Designing a nanobody against a DinB-like protein

The target is a DinB-like domain-containing protein from Bacteroidota. Its binding site combines a loop near the N-terminus, a helix running into a loop mid-chain, and a helix near the C-terminus.

Target sequence: MEKTDSLFISITDRSKVFNLLLKLSPDATPVFGSMTPQHMIEHLIQTIRYSNGTDTISLLYESTKAGQIKTGVIYTDNELPKGFKSPLLPKDGLATLQYVDLQTAINQLRIELEQFDQYFKDNPDAKPVNPLTGELAFEEWLVFHGKHFTHHFKQFGLL

Starting binder, a 118-residue nanobody: QVQLQESGGGLVQAGGSLRLSCAASGYTFGILKVGWYRQAPGKEREFVAAIFSRGTTHYADSVKGRFTISRDNAKNTVYLQMNSLKPEDTAVYYCAASLYEDLREKYWGQGTQVTVSS

The two are predicted to dock like this:
């Protein structure tokens, strides 16, 4: 049996997510990687949008590799690696920002999370495709988003 | 808050079957996932199978087609039906649970020994 002091954040604790984000300065530097705070928030927005009925995307890998990633991410306690960079992010530089400032992006993240809740309320059996793992059911998405938010919150010292 | 108790282990000949039970008590309403893990002497603990509270299941490749995870909500119990057992399945089997509000597998049973003889 293993216990750790590390906290995995759950997106079901919506108030904790946004209380932690109150600590995020627009000019904070990341502990790892090269994202600004706003790039990080907009990256989370996009990933939520793959799971809330807004955007669709095809699987990036062949089924064997996607299955291995699914087992490792969803069905172990392993954290996402600190050096992990989604293959969907630009090879050089940072993605183009879509919102005018960090607070606007955080407000949009709240809206996207509310849409996530509504989407699975209306479509409880939906299995939107995650580009790394393939189809994920609702509770598998909860685990993925929890690990993904935890990874990026640690990136900015919020956890 | 959540206590887990495994049962159903024992000695069985290769090709035989066992059914493990993982009975949950305490704060069972908040359980997101129950998983089975196993650890053979001198090896790292490995994932075997899991079931989410809404019924989604997943299996390690080494047990697909031989093991089946299921649950009985009225009894707060998760089962692992293990068929076509091989000596390589010999291990201590643990069940573990995670909650909706904390995704880590924080709650573990004490383990039950499964020994498959040739």
């Amino acid at each position: 049996m293993e216990k750790t002091d590390s906290l995995f954040i759950s997106i079901t604790d919506r108030s904790k997510v946004f209380n932690l984000l109150l600590k995020l300065s627009p000019d904070a530097t990341p502990v790892f990687g090269s994202m600004t705070p706003q790039h990080m928030i907009e990256h989370l927005i996009q990933t939520i949008r793959y799971s809330n009925g807004t955007d669709t995307i095809s699987l990036l890998y062949e089924s064997t590799k996607a299955g291995q990633i699914k087992t490792g991410v969803i069905y172990t306690d392993n954290e996402l690696p600190k050096g992990f960079k989604s293959p969907l992010l630009p090879k050089d530089g940072l993605a183009t920002l879509q919102y005018v400032d960090l607070q606007t992006a955080i407000n949009q993240l709240r809206i996207e999370l509310e849409q996530f809740d509504q989407y699975f309320k209306d479509n409880p059996d939906a299995k939107p495709v995650n580009p790394l793992t393939g189809e994920l059911a609702f509770e598998e998405w909860l685990v993925f988003h929890g690990k993904h938010f935890t990874h990026h919150f640690k990136q900015f010292g919020l956890l | 808050q959540v206590q887990l108790q495994e049962s159903g282990g024992g000695l069985v000949q290769a090709g035989g079957s066992l059914r493990l039970s993982c009975a949950a008590s305490g704060y069972t309403f908040g359980i997101l996932k129950v998983g089975w893990y196993r650890q053979a002497p001198g090896k790292e603990r490995e994932f075997v199978a899991a079931i989410f509270s809404r019924g989604t299941t997943h299996y390690a490749d080494s047990v697909k087609g031989r093991f089946t995870i299921s649950r009985d909500n009225a009894k707060n119990t998760v089962y692992l039906q293990m068929n076509s057992l091989k000596p390589e399945d010999t291990a201590v089997y643990y069940c573990a649970a995670s909650l909706y509000e904390d995704l880590r597998e924080k709650y573990w049973g004490q383990g039950t020994q499964v020994t498959v003889s040739s």

Every structure and binding effect here, however believable, is computed rather than measured. Numbering runs sequentially along each chain, without an antibody scheme. All edits are to the binder, and each round is compared with the working design, the best one so far.

Round 1. Is F52->P + L103->H + E105->P expected to enhance or reduce affinity? Result: Expected to reduce it greatly. Binder F52, in CDR2, originally lies against target I74, Y75, E139, E140 and V143, while CDR3 residues L103 and E105 meet target F8 and D77. The variant has no reliable pose. Proline removes an aromatic ring at 52 and a backbone hydrogen-bond donor at 105, so either could contribute.

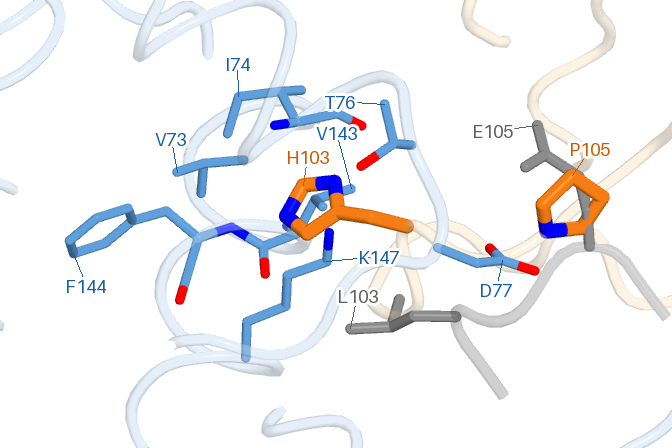
L103->H and E105->P overlaid on the earlier pose near target I74, D77 and V143, with old side chains gray, new ones orange and target residues blue. Here and below, any dashes link polar atoms that lie close in one sampled model; the discussion ignores those that don't recur across predictions.

Round 2. Would L32->W + R54->Y + D102->E give a better predicted binder? Result: No, a worse one. In CDR1, W32 extends leucine's contact with target E139 to L142 and V143, and binder Y54 preserves arginine's contacts. However, binder F52 loses target I74 and E140, perhaps crowded by the tryptophan. Binder E102 has no lasting partner.

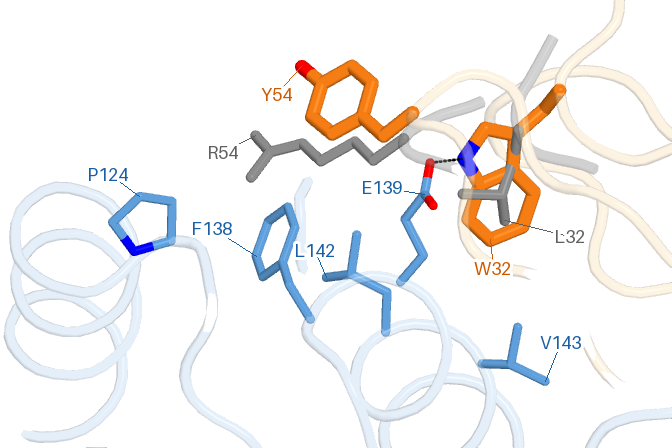
R54->Y and L32->W beside target F138, E139, L142 and V143.

Round 3. Is L32->N + E101->H predicted to weaken the interaction? Result: Yes, severely. Binder N32 only grazes target E139, where leucine rested, and position 101 stays peripheral. Binder Y100 loses hydrogen bonds to target S10 and E139, suggesting that the edits unsettle CDR3.

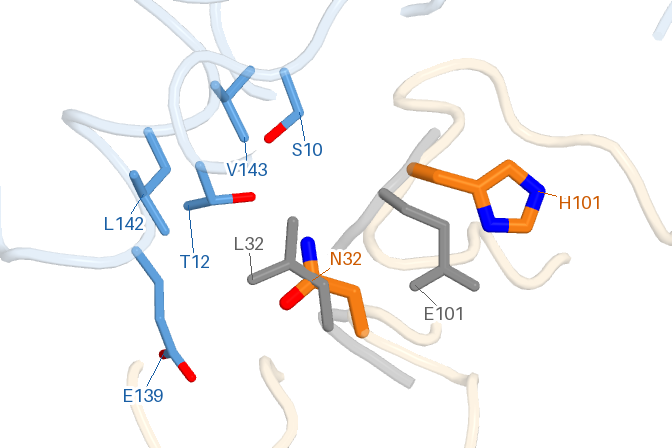
L32->N and E101->H near target S10, T12 and E139.

Round 4. Does K33->Y + L103->W reduce predicted binding? Result: Yes, it reduces it. Binder Y33 meets target Y75 as lysine did, and W103 adds contact with target L142 and a hydrogen bond to S10. Yet binder F52 loses target I74 and V143, and binder S53 loses its bond to target E139. The extra bulk may displace CDR2.

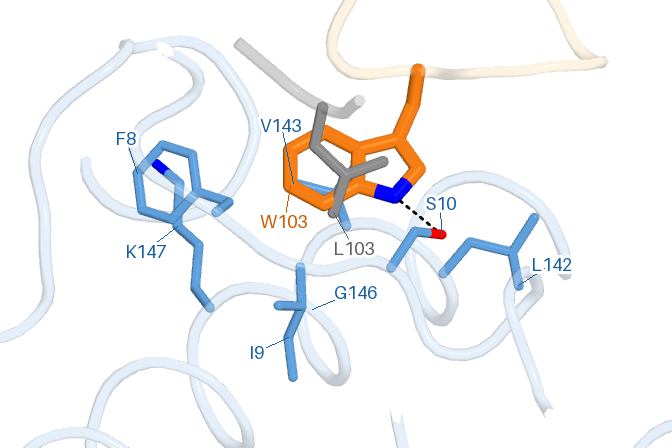
L103->W among target F8, S10, L142 and V143.

Round 5. How does predicted affinity change with K33->R + Y100->D? Result: It falls. Binder R33 adds a hydrogen bond to the backbone of target I74. D100 keeps a backbone bond to target S10 but gives up tyrosine's contacts with T12, E139 and L142. A negative charge near acidic E139 is plausibly unwelcome.

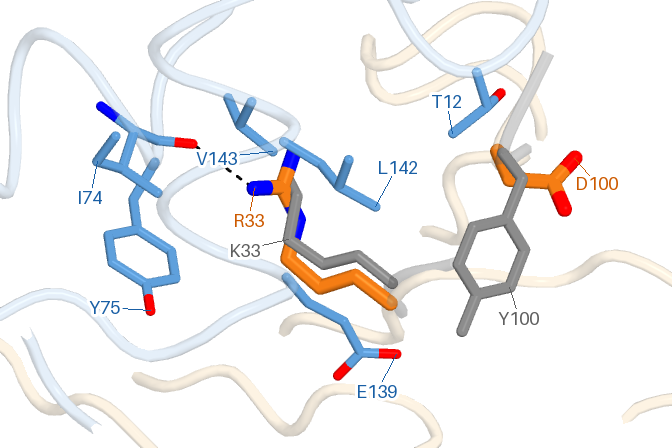
Y100->D and K33->R with target T12, I74, Y75 and E139.

Round 6. Is R54->N + R104->F expected to enhance or reduce affinity? Result: Expected to reduce it sharply. Binder N54 still bonds to target E139 but loses F138. F104 trades arginine's hydrogen bonds to the target backbone at T4 and S6 for a greasier patch including I9 and V143. The binder shifts, possibly drawn by that ring.

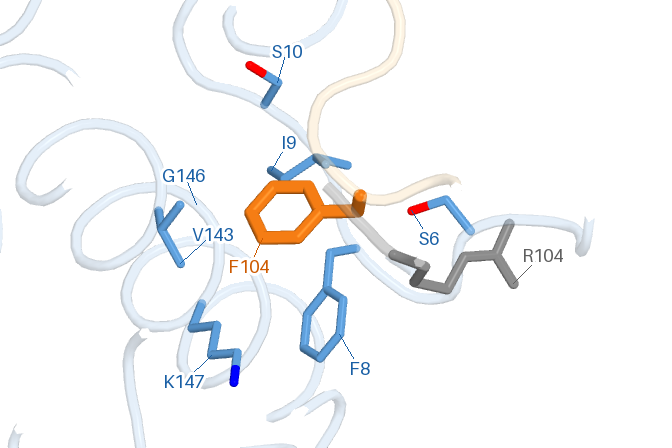
R104->F near target F8, I9, V143 and G146.

Round 7. Would L99->K + E101->S + R104->S give a better predicted binder? Result: Yes, a better one, which becomes the working design. Binder S104 bonds to the backbone of target L7, replacing arginine's longer reach to T4 and S6. Position 99 has no lasting contact before or after, and 101 remains marginal. A small polar residue may suit this loop, but the contacts do not clearly explain the gain.

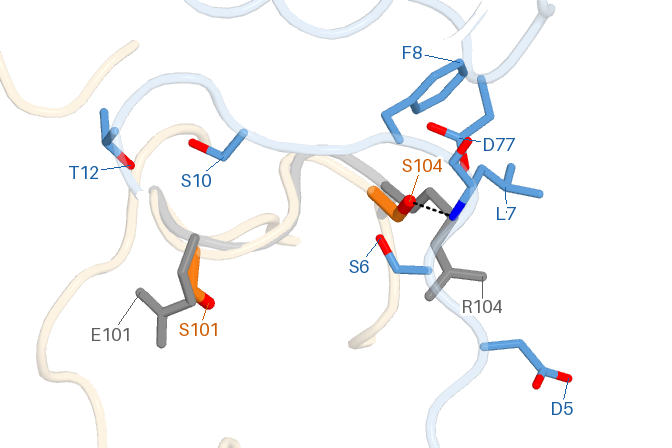
R104->S and E101->S along target S6, L7, F8 and S10.

Round 8. Is L32->E + S104->L predicted to weaken the interaction? Result: Yes, severely. Binder E32 puts a negative charge beside target E139. L104 abandons serine's bond to target L7 for F8, V143, G146 and K147, and the binder shifts, as it did with phenylalanine here. Both repulsion and misplaced hydrophobic contact are plausible causes.

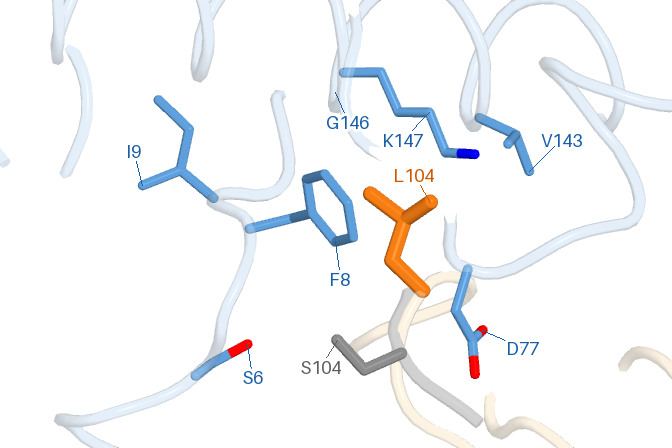
S104->L near target F8, V143, G146 and K147.

Round 9. Does E105->Y + K106->R reduce predicted binding? Result: No, it increases it, and both edits join the working design. Binder Y105 removes a like charge beside target D77 while keeping the backbone bond to it. It also lies along target Y75, T76 and D77 and bonds to the Y75 backbone. R106 exchanges lysine's contact with target T4 and S6 for a bond to the D5 backbone. Charge relief and a closer fit probably help, though neither edit is tested alone.

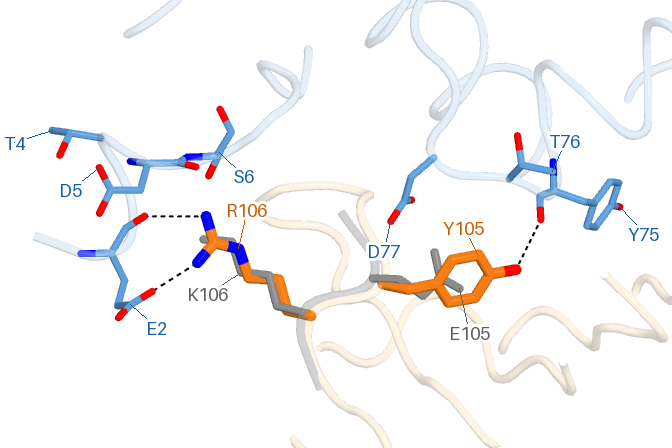
K106->R and E105->Y with target D5, Y75, T76 and D77.

Round 10. How does predicted affinity change with L32->F + F52->Q? Result: It falls steeply. Binder F32 adds contact with target V143. Q52 bonds to target Y75 and touches E139, but no longer covers I74, E140 or V143. A polar amide seems a poor substitute for a ring bridging two helices.

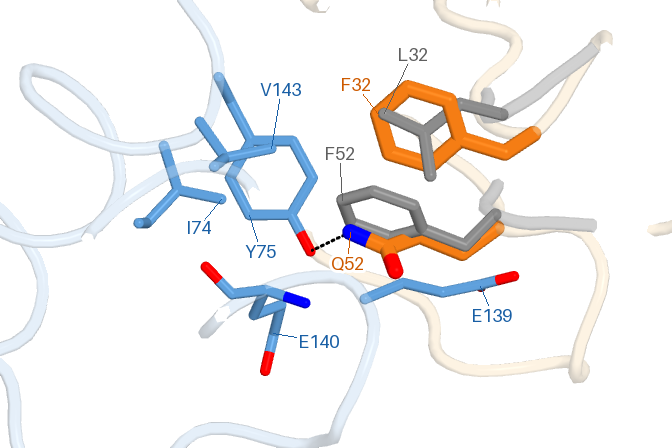
F52->Q and L32->F near target I74, Y75, E139 and V143.

Round 11. Is K33->R + L103->P expected to enhance or reduce affinity? Result: Expected to do neither, so the edits are dropped. Binder R33 bonds to the target I74 backbone, where lysine scarcely reached, and P103 keeps target S10 while swapping G146 for V143. These gains may be offset as binder F52 loses target I74 and binder Y105 loses its bond to target Y75.

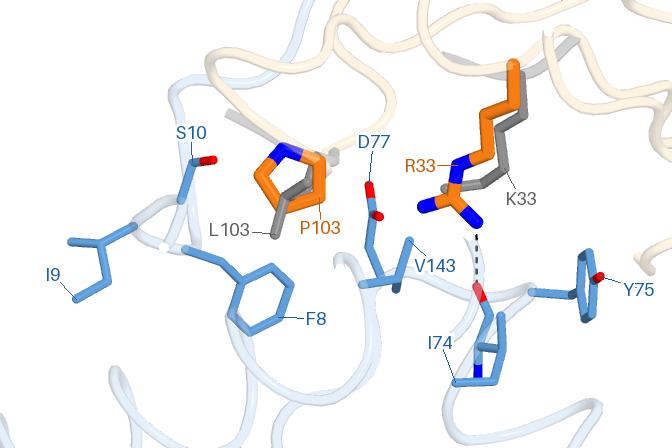
L103->P and K33->R near target S10, I74 and V143.

Round 12. Would Y100->L + D102->N give a better predicted binder? Result: No, a roughly equivalent one, and the working design stands. Binder L100 loses target E139 and L142 but touches T12 and keeps the backbone bond to S10. N102 adds a backbone bond to target S6. Tyrosine therefore looks replaceable at 100, at least by an uncharged residue alongside N102.

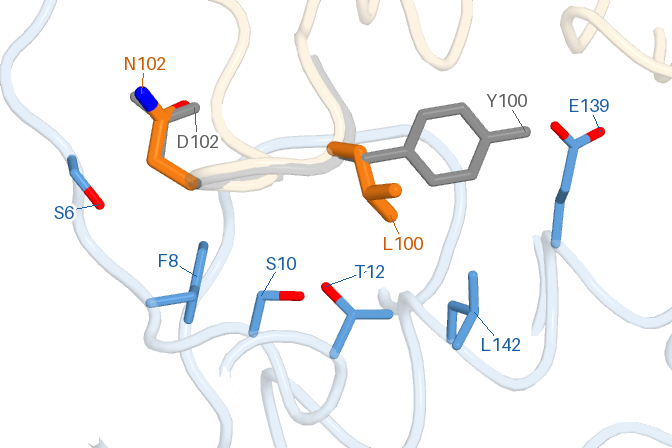
Y100->L and D102->N with target S6, S10, T12 and E139.

Round 13. Is K33->A + S98->I + Y105->K predicted to weaken the interaction? Result: Yes, severely. None of the new residues holds a lasting contact. Binder positions 33 and 98 had little or none to lose, whereas Y105 lay along target Y75, T76 and D77. Losing that ring is the likeliest cause, and a positive charge near D77 appears not to compensate.

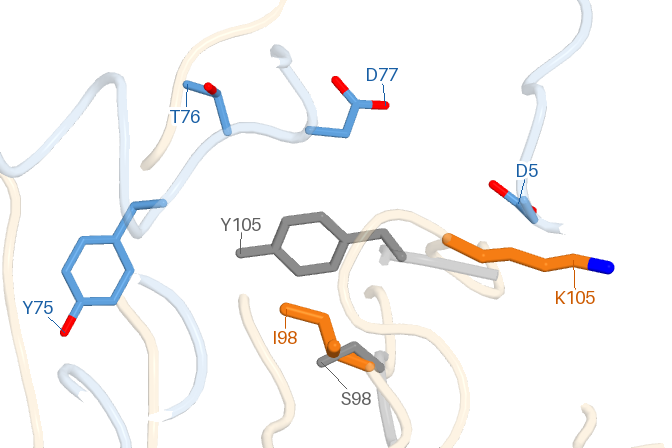
Y105->K and S98->I with target D5, Y75, T76 and D77.

Round 14. Does H58->I + R106->N reduce predicted binding? Result: Yes, greatly. In CDR2, I58 keeps target Y75 but loses histidine's contact with K70 and hydrogen bond to T71, which a hydrocarbon side chain cannot form. The shorter N106 loses arginine's bond to target D5. Either loss could matter.

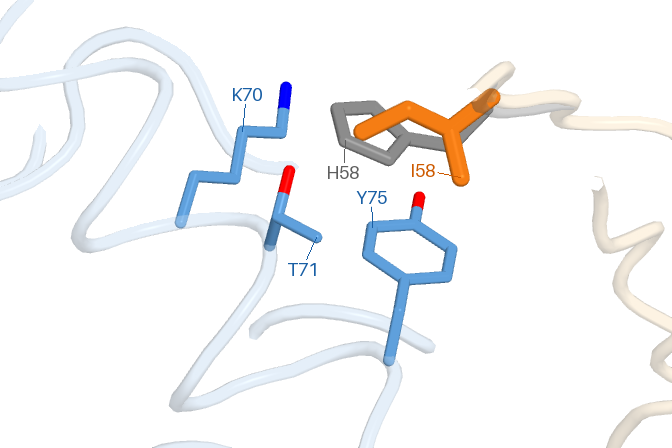
H58->I beside target K70, T71 and Y75.

Round 15. How does predicted affinity change with F52->A + S104->H + R106->Y? Result: It falls. Binder H104 gains a hydrogen bond to target D77, and Y106 spreads along target K3 to S6. Binder A52, however, retains only target E139. Removing the central ring probably outweighs the gains at the edge.

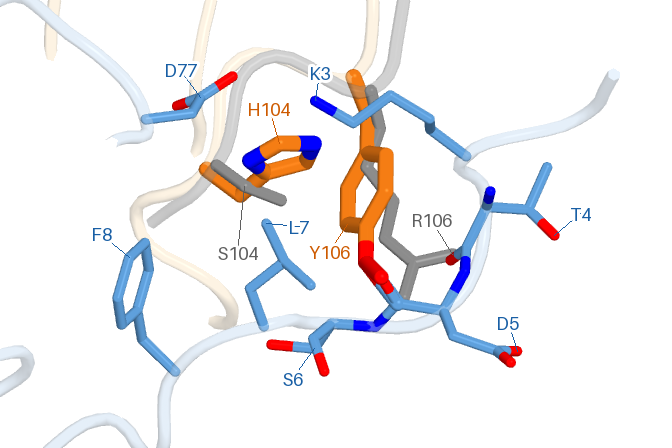
R106->Y and S104->H along target K3 to F8 and D77.

Round 16. Is A50->W + D102->V + R106->H expected to enhance or reduce affinity? Result: Expected to reduce it greatly. Beforehand, binder A50, D102 and R106 meet target Y75, S6 and D5 respectively. The variant cannot be placed reliably. Tryptophan may not fit where alanine sits against Y75, but without a pose this is conjecture.

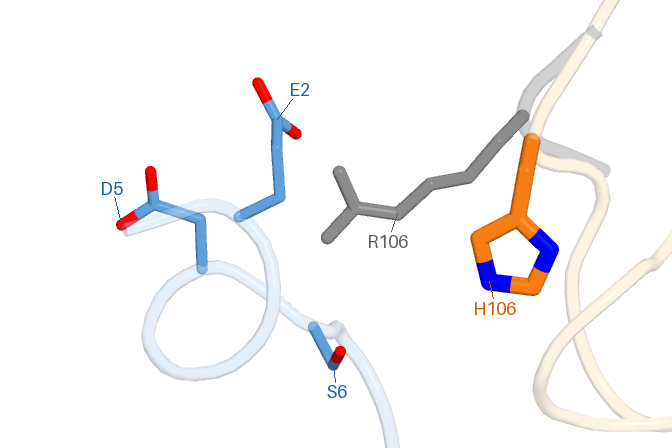
R106->H overlaid on the earlier pose near target E2, D5 and S6.

The best design overall comes from round 9 and carries L99->K + E101->S + R104->S + E105->Y + K106->R. It is predicted to bind far better than the start, with a confidently modelled interface.

Final sequence: QVQLQESGGGLVQAGGSLRLSCAASGYTFGILKVGWYRQAPGKEREFVAAIFSRGTTHYADSVKGRFTISRDNAKNTVYLQMNSLKPEDTAVYYCAASKYSDLSYRYWGQGTQVTVSS

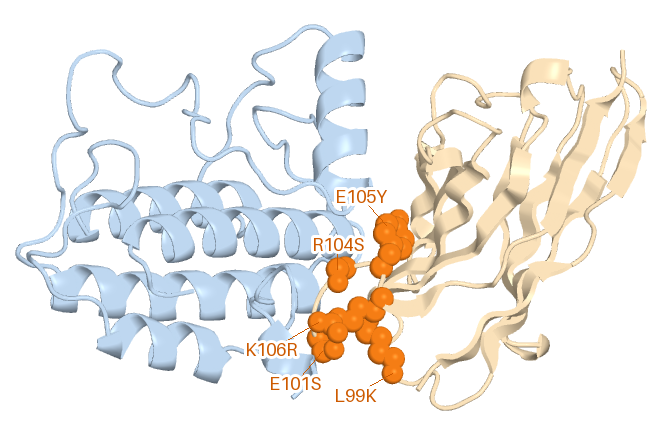
The final complex, with the target pale blue, the binder pale orange and side chains that differ from the start as orange spheres.

What does this target want from a binder? The predictions favor covering target Y75 and E139 while following the N-terminal loop, though grouped edits leave each position's role an inference. Binder F52 supplies an aromatic bridge between the helices. Around target Y75, the favored residues are a small A50, a hydrogen-bonding H58, framework Y37 and F47, and an aromatic Y105. Binder L32, S53, R54 and Y100 surround target E139 with packing and hydrogen bonds. Along the loop, the predictions favor an uncharged residue at 100, a compact nonpolar one at 103, a small polar one at 104 and a long hydrogen-bond donor at 106. They disfavor acidic side chains beside target D77 or E139, large hydrophobic residues at 104, and added bulk that gains local contacts while loosening F52.